A binder for this site on the 3-hydroxyacyl-[acyl-carrier-protein] dehydratase of Dinghuibacter had to accommodate mixed chemistry: an exposed strand edge with backbone groups free to hydrogen bond, greasy patches on helices and loops, and scattered charged side chains. The starting point was a 71-residue minibinder. The structures and binding effects described here were computed predictions, plausible but never measured.

Target sequence: MTLMDDFYRVSAHQLTDGLLQATLVFDPAHRIFEGHFPGQPVVPGVCMMQIVKELVEKYVLGTPTRLTHADAAKFLRMIDPRETASVEAEVRHENGKVVARLYSGDTVYFKYTATFKTR

Starting binder sequence: GENPPFDPEYARNARLSVEEEGDDLIAIFEAKDPNEPPDVEIPPAPAGIRAEVTERKPRRVVIRYNLFPDQ

Co-folded model of the target and the binder:
């Protein structure tokens, strides 16, 4: 029940002092893109939020979580997986609070602040 | 169900908050400027994701997402 190893895969990751750095590779042929959008695939914003949750669960906390609240999600630029096959994820976690961004070089696609609890 | 637009101009004009309920994500879009309603264009749902607009008011739209509806 995850997008990981289906919608995207993690090709590299490193966790240092609460800072996770991961490389995400999207599957541009995934069925999610068929309706989103015809002629121009775009990674859905809801998927970017789910990706951050999955990264925290697998690489930061090692256990399932529940999103308690997020109120600073910013969708700055569309990710077309045919043009941008991979992005970098930077996820900082401290005391259940997560600050994340998805970027490639100087381009930031998504910024997100959220609070998670372990289940 | 309907999906919210993934549009940088929408993000500038509305505040997004998100909560989790069971296996669903609840996206809450609220107008930032008291004189401007959210301008939400709702694209078709992506295949494999269910989206439902559960509240539509002048200054607030709520969308429920299930990313794993077949699970």
């Amino acid at each position: 029940m995850t997008l990981m190893d289906d919608f995207y895969r993690v090709s590299a990751h490193q966790l240092t002092d609460g800072l996770l750095q991961a490389t995400l590779v999207f599957d541009p042929a995934h069925r999610i893109f068929e309706g989103h959008f015809p002629g121009q695939p775009v990674v859905p914003g809801v998927c970017m939020m789910q990706i951050v949750k999955e990264l925290v669960e697998k690489y930061v906390l090692g256990t399932p979580t529940r999103l308690t609240h997020a109120d600073a999600a910013k969708f700055l630029r569309m990710i077309d997986p045919r043009e941008t096959a991979s992005v970098e994820a930077e996820v900082r976690h401290e005391n259940g609070k997560v600050v994340a961004r998805l970027y490639s070089g100087d381009t930031v696609y998504f910024k997100y602040t959220a609070t998670f609890k372990t289940r | 169900g309907e999906n919210p637009p993934f549009d940088p101009e929408y993000a500038r004009n509305a505040r997004l908050s998100v909560e989790e309920e069971g296996d669903d994500l609840i996206a809450i879009f609220e107008a930032k400027d008291p004189n401007e309603p959210p301008d939400v264009e709702i694209p078709p749902a992506p295949a494999g994701i269910r989206a439902e607009v559960t509240e539509r008011k002048p200054r607030r739209v709520v969308i429920r997402y299930n990313l794993f509806p077949d699970q």

In the starting model, the binder's first strand lay along the target strand bearing Leu67 and Ala70, while binder loops covered the surface around the target's Ile32, Phe37, Val46 and Phe75. Each round was compared with the best design so far, called the template.

## Round 1

With Glu19 changed to Arg in its first strand, the binder outperformed the starting design in silico. Glu19 had only grazed the target's Leu67, Thr68 and His69, and Arg19 merely grazed the first two. Elsewhere, the binder's Glu20 gained a backbone-to-backbone hydrogen bond with the target's Leu67, and its Pro4 settled against the target's Met78. The benefit may therefore have been indirect, perhaps through better strand pairing. This design became the template.

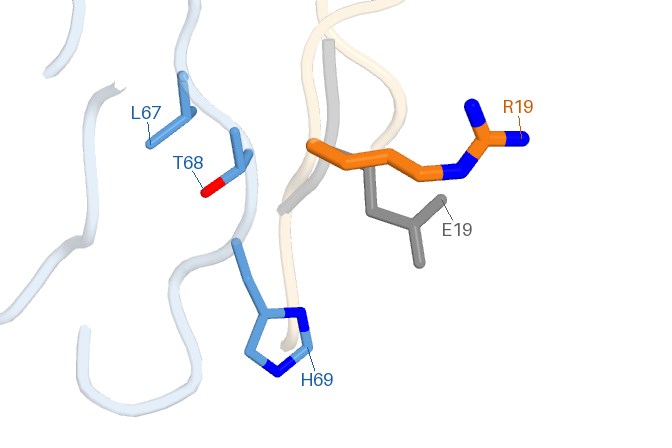
Binder Glu19 to Arg, with the old side chain in gray, the new one in orange and target Leu67, Thr68 and His69 in blue. In every panel, a dashed line is a polar contact in that particular model; the discussion ignores those that don't recur across predictions.

## Round 2

Changing the neighboring Glu20 to Gln was predicted to be severely damaging. Glu20 had formed salt bridges with the target's Lys53 and Arg119, lain against Arg66 and Leu67, and hydrogen bonded to the Leu67 backbone. The variant could not be placed reliably on the target. Gln is similar in size but neutral, which pointed to the lost charge. The template was retained.

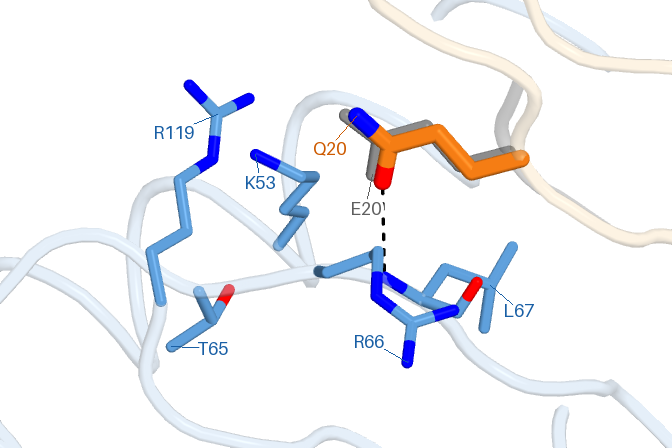
Binder Glu20 to Gln, with target Lys53, Arg66, Leu67 and Arg119.

## Round 3

Phe6 to Ile, in the binder's N-terminal loop, was predicted to be tolerated, with no real gain. In the template, Phe6 only brushed the target's Pro44. Ile6 brushed Met78 instead, and the binder's Pro4 lost its packing there. The aromatic ring appeared dispensable, but the change was not kept.

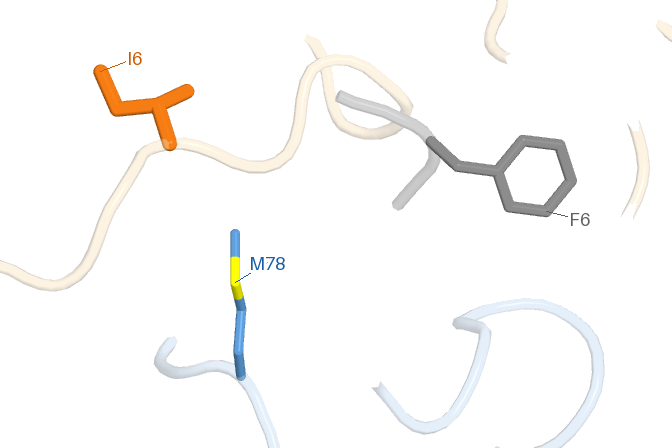
Binder Phe6 to Ile near target Met78, with the old binder laid onto the new pose.

## Round 4

A variant combining Glu2 to Ile, Pro43 to Trp, Ile49 to Phe and Leu67 to Asp underperformed badly in silico. Among these loop residues, Glu2 had scarcely reached the target's Met78, whereas Pro43 had packed against its Phe37, Ile49 against Ile32, and the binder's Leu67 against Val46 and Gln50. No dependable complex emerged. A carboxylate beside valine or added bulk at existing contacts could have been responsible, but the changes were not separated, and all were discarded.

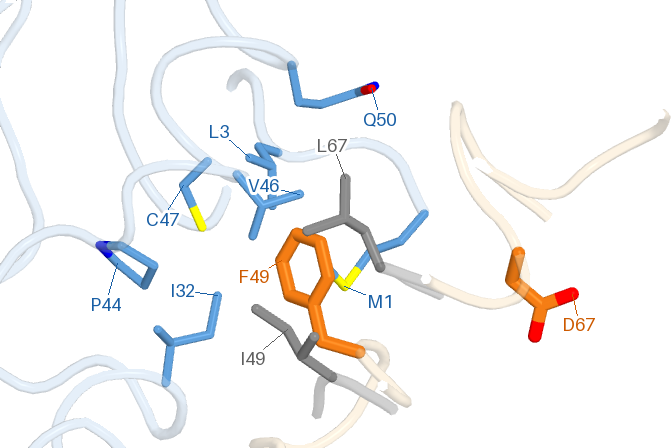
Binder Ile49 to Phe and Leu67 to Asp, with target residues including Ile32, Val46 and Gln50.

## Round 5

Replacing Pro8 with Asn left predicted binding essentially unchanged. The proline in this loop had rested on the target's Phe75, while Asn8 found no lasting partner. The binder's Glu9 gained a hydrogen bond to the backbone of target Gly45, and its Leu67 lost contact with target Val46. These shifts may have offset one another, and the template stayed as it was.

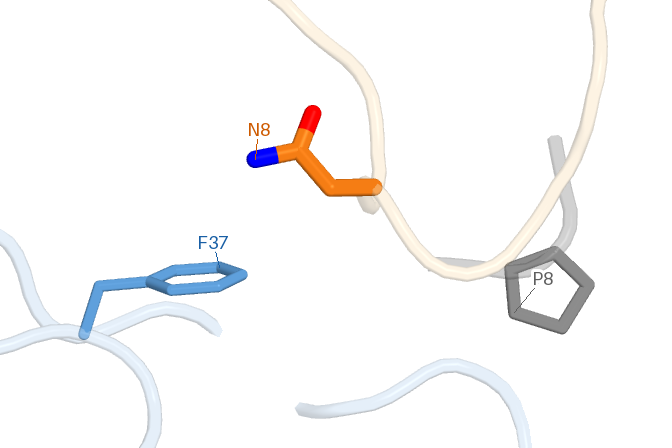
Binder Pro8 to Asn with target Phe37, the old binder laid onto the new pose.

## Round 6

Pro4 to Ile, in the same loop, was predicted to be neutral. Pro4 had packed against the target's Phe37 and Met78, but Ile4 made no persistent contact, and the binder's Leu67 again left target Val46. These contacts seemed to contribute little in this setting. Pro4 was retained.

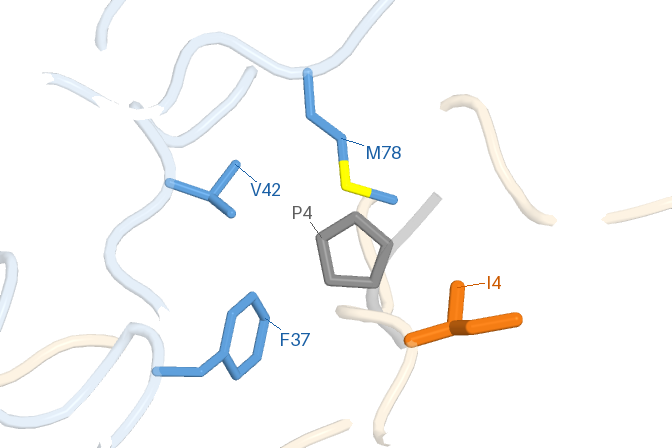
Binder Pro4 to Ile, with target Phe37, Val42 and Met78.

## Round 7

Together, the loop changes Glu2 to Asp, Phe6 to Ile, Pro38 to Ala and Ala47 to Pro were predicted to be advantageous. Asp2 gave up a faint contact with the target's Met78, and position 38 had no stable target contact before or after. Ile6 packed against Met78, where Phe6 had only skimmed Pro44. Ala47 had touched the target's Arg31, and Pro47 extended this to Ile32 and Gly35, although the binder's Ile49 lost Ile32.

A proline ring offers nonpolar surface and stiffens a loop, which may have suited this helix. No change could be credited individually, however, and Ile6 alone had been neutral. All four entered the template.

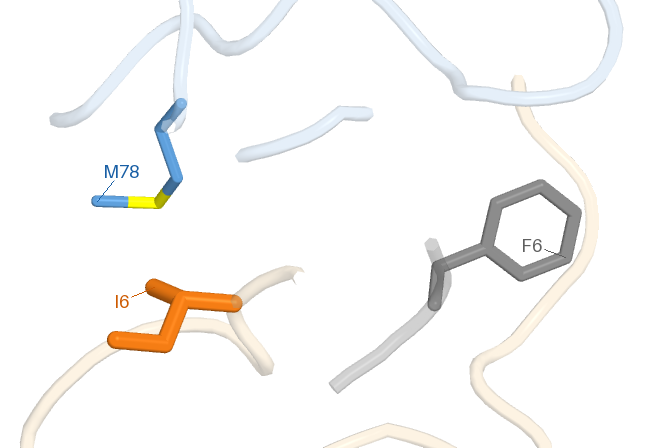
Binder Phe6 to Ile beside target Met78, with the old binder laid onto the new pose.

## Round 8

The combination of Pro4 to Trp, Leu25 to Ile, Tyr65 to Phe and Gln71 to Tyr underperformed the template in silico. Pro4 had lain against the target's Gln40, whereas Trp4 packed on His36 and Phe37 and made a backbone hydrogen bond to His36. Position 25, in the second strand, stayed marginal, and Phe65 and Tyr71 preserved their predecessors' contacts with target Val46 and Met1.

Other contacts were reshuffled: the binder's Asp70 gained a salt bridge with target Arg31, for example, while its Pro46 and Pro47 lost target Pro44 and Ile32, respectively. The contacts gave no clear reason for the decline, and the set was dropped.

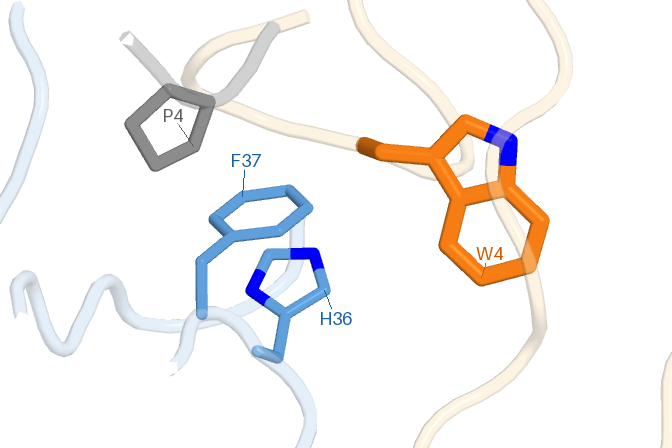
Binder Pro4 to Trp with target His36 and Phe37, the old binder laid onto the new pose.

## Round 9

Glu20 to Gln, now made on the updated template, was again predicted to be highly damaging. This time the complex could be inspected. Gln20 kept the packing on the target's Arg66 and Leu67 and the hydrogen bonds to Leu67, and added a backbone hydrogen bond to Arg66. The salt bridges with Lys53 and Arg119 were gone, strongly suggesting that shape and hydrogen bonding could not replace charge. Glu20 stayed.

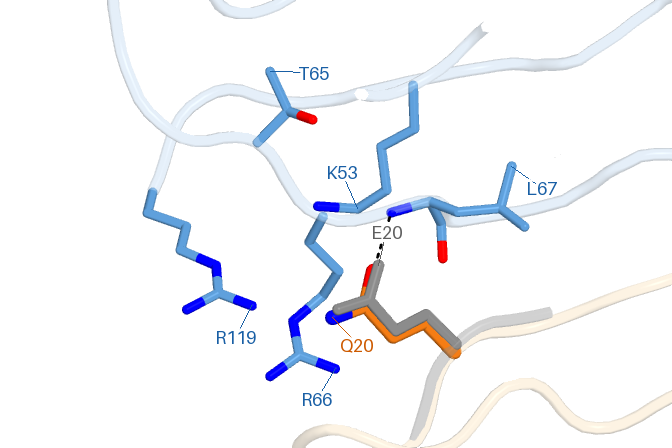
Binder Glu20 to Gln, shown with target Lys53, Thr65, Arg66, Leu67 and Arg119.

## Round 10

Ser17 to Ala, Leu25 to Ile, Pro47 to Phe and Leu67 to Tyr jointly underperformed by a wide margin in silico. Ser17 had contacted the target's Asp71, and Leu25 had been peripheral. Pro47 had fitted against the target's Arg31, Ile32 and Gly35, and the binder's Leu67 against Val46 and Gln50. The variant had no credible binding arrangement. Aromatic rings may have crowded these helical surfaces, though neither was tested alone. Nothing was carried forward.

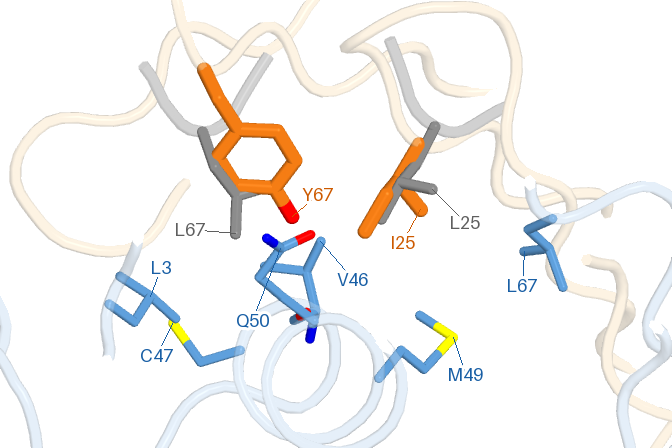
Binder Leu67 to Tyr and Leu25 to Ile with target Val46, Met49 and Gln50, the variant laid onto the earlier design's pose.

## Round 11

Changing Glu20 to Phe was predicted to be very damaging. No trustworthy complex was obtained. A phenyl ring can neither form salt bridges with the target's Lys53 and Arg119 nor hydrogen bond to its Leu67 backbone, so the result agreed with a need for an acidic side chain. The template was unchanged.

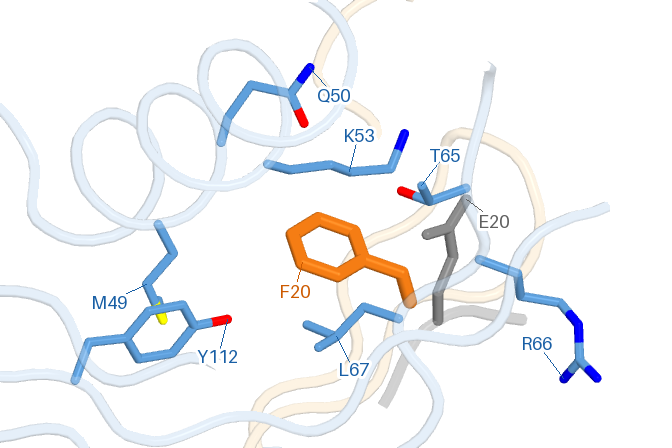
Binder Glu20 to Phe, with target residues including Lys53, Arg66 and Leu67.

## Round 12

Ile6 to Lys outperformed the template in silico. Lys6 packed against the target's Met78 as Ile6 had, plausibly using its methylene chain while leaving the amine in water. Nearby, the binder's Asp7 gained a hydrogen bond to target His36, and its Glu9 gained packing on Gly45 and Phe75. The advantage may have come from a better-seated N-terminal loop. This variant became the template.

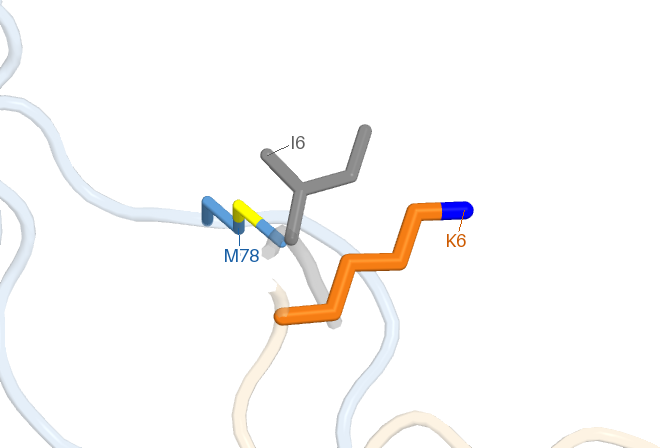
Binder Ile6 to Lys beside target Met78, with the old binder laid onto the new pose.

## Round 13

Introducing Asp7 to Arg, Arg15 to Lys, Arg19 to Phe and Glu20 to Asp together was predicted to be damaging. Asp7 had hydrogen bonded to the target's His36 and Gly45 backbone, but Arg7 only grazed Met78, and the binder's Glu9 and Tyr10 lost packing. Lys15 preserved the salt bridge to target Asp71, and Phe19 remained peripheral.

Asp20 kept the salt bridge to target Lys53 but not to Arg119, presumably because it was shorter. The penalty was milder than with Gln or Phe, consistent with retained charge, although the accompanying changes blurred the comparison. The set was not adopted.

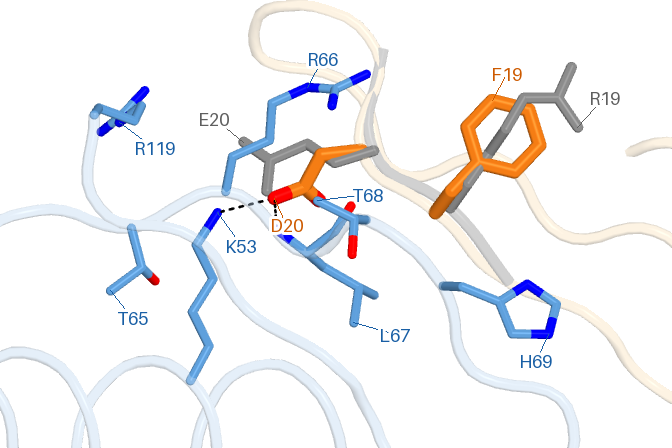
Binder Glu20 to Asp and Arg19 to Phe, with target Lys53, Leu67, Thr68, His69 and Arg119.

## Round 14

A design carrying Asp7 to Gly, Glu9 to Leu, Pro46 to Tyr and Leu67 to Ile underperformed severely in silico. Gly7 lacked the hydrogen bonds of Asp7. Leu9 added the target's Val46 and Met49 to the contacts of Glu9, and Ile67 added Thr2 and Leu3 to those of the binder's Leu67. Tyr46 kept target His36 but exchanged Pro44 for Gly35.

Meanwhile the binder's Tyr10, Pro47 and Phe68 lost target Phe75, Ile32 and Met1, respectively. The new nonpolar packing apparently did not compensate for what was disturbed, and the template was kept.

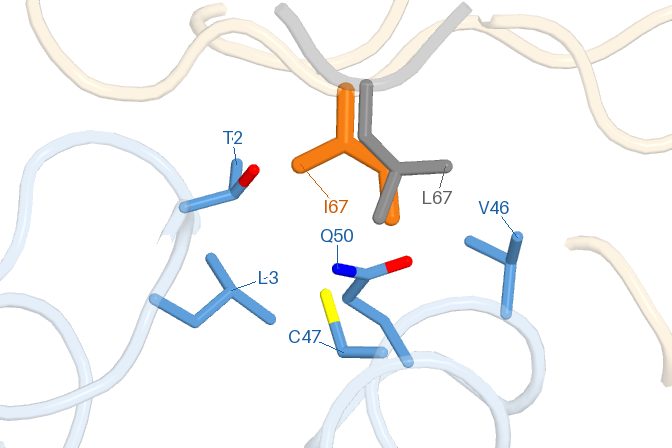
Binder Leu67 to Ile, with target Thr2, Leu3, Val46, Cys47 and Gln50.

## Round 15

Asp7 to Phe, Leu16 to Ala, Ser17 to Ala and Leu25 to Met were collectively predicted to be damaging. Phe7 only brushed the target's His36, forfeiting the aspartate's hydrogen bonds, and Ala17 loosened the contact with Asp71. The formerly marginal positions 16 and 25 gained a backbone hydrogen bond with target Ala73 and packing on Met49, respectively. However, the binder's Glu20 lost its backbone pairing with target Leu67. The polar losses may have outweighed the gains, and none of the changes was kept.

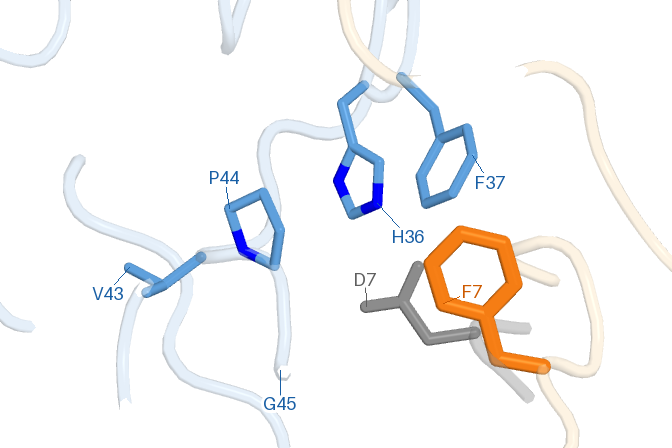
Binder Asp7 to Phe, with target His36, Phe37, Pro44 and Gly45.

## Round 16

The single change Glu21 to Tyr, in the first strand, was predicted to be strongly damaging. Glu21 had only lightly touched the target's Arg66, and Tyr21 made no consistent contact. Distant contacts shifted both ways, with the binder's Asp7, Tyr10 and Ser17 losing target His36, Met78 and Asp71, respectively. A negative charge near Arg66 may have helped, but the local contacts did not explain so large an effect. Glu21 was retained.

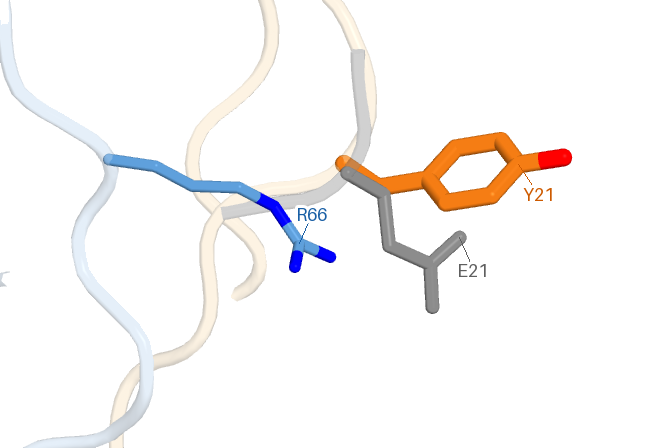
Binder Glu21 to Tyr, with target Arg66.

## Round 17

With Glu9 changed to Arg, the design underperformed in silico. Glu9 had lain against the target's Gly45 and Phe75, whereas Arg9 had no settled contact, and the hydrogen bond from binder Asp7 to target His36 disappeared. The longer, oppositely charged side chain may have unseated the loop. The change was discarded.

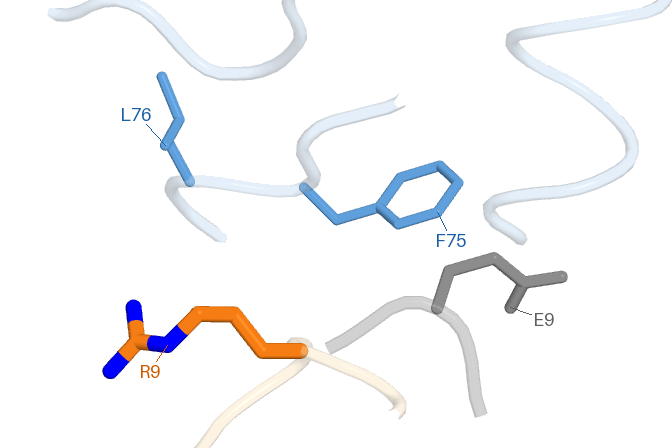
Binder Glu9 to Arg with target Phe75 and Leu76, the old binder laid onto the new pose.

## Round 18

Combining Asp7 to Phe, Arg15 to His, Leu16 to Asn and Glu20 to Ile was predicted to be severely damaging. No convincing complex was modelled. Leu16 had been marginal, but the other changes removed the side chains that had bonded to the target's His36, Gly45, Asp71, Lys53 and Arg119. Given the earlier single changes, losing Glu20 may have been sufficient. The template stood.

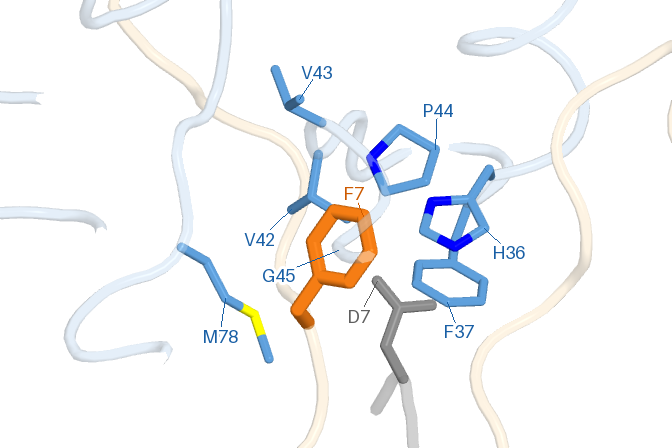
Binder Asp7 to Phe with target His36, Phe37 and Gly45, the variant laid onto the earlier design's pose.

## The resulting design

The best design came from round 12. It carried Glu2 to Asp, Phe6 to Lys, Glu19 to Arg, Pro38 to Ala and Ala47 to Pro, far outperformed the starting binder in silico, and had a confidently predicted interface.

Final binder sequence: GDNPPKDPEYARNARLSVREEGDDLIAIFEAKDPNEPADVEIPPAPPGIRAEVTERKPRRVVIRYNLFPDQ

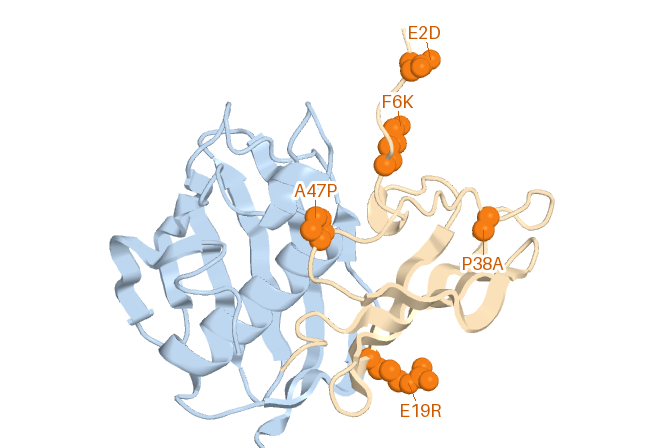
The final complex, with the target in pale blue, the binder in pale orange and side chains that differ from the start as orange spheres.

## What the predictions favored

The clearest preference was for glutamate at binder position 20, whose charge and reach served both Lys53 and Arg119 of the target. It sat in a strand paired with the target's Leu67 and Ala70, and Arg19 and Glu21 were favored beside it despite their slight contacts. The modelled strand also placed Val18, never varied, on target Met49 and Leu67, and Arg15 opposite target Asp71.

In the binder's N-terminal loop, the predictions favored Lys6 against target Met78 and Glu9 against Gly45 and Phe75. Asp7 supplied hydrogen bonds to target His36 and Gly45, though it was only ever replaced alongside other changes. The same caveat applied to the compact nonpolar residues of the other loops: Pro43 on target Phe37, Pro46 on His36 and Pro44, Pro47 on the Arg31 to Gly35 helix, and the binder's Leu67 on Val46 and Gln50.

The predictions argued against neutralizing position 20, placing tyrosine at 21 or arginine at 9, and, less certainly, putting aromatic bulk in place of those compact loop residues. Extra nonpolar contact was not expected to help when established polar bonds were lost along the way.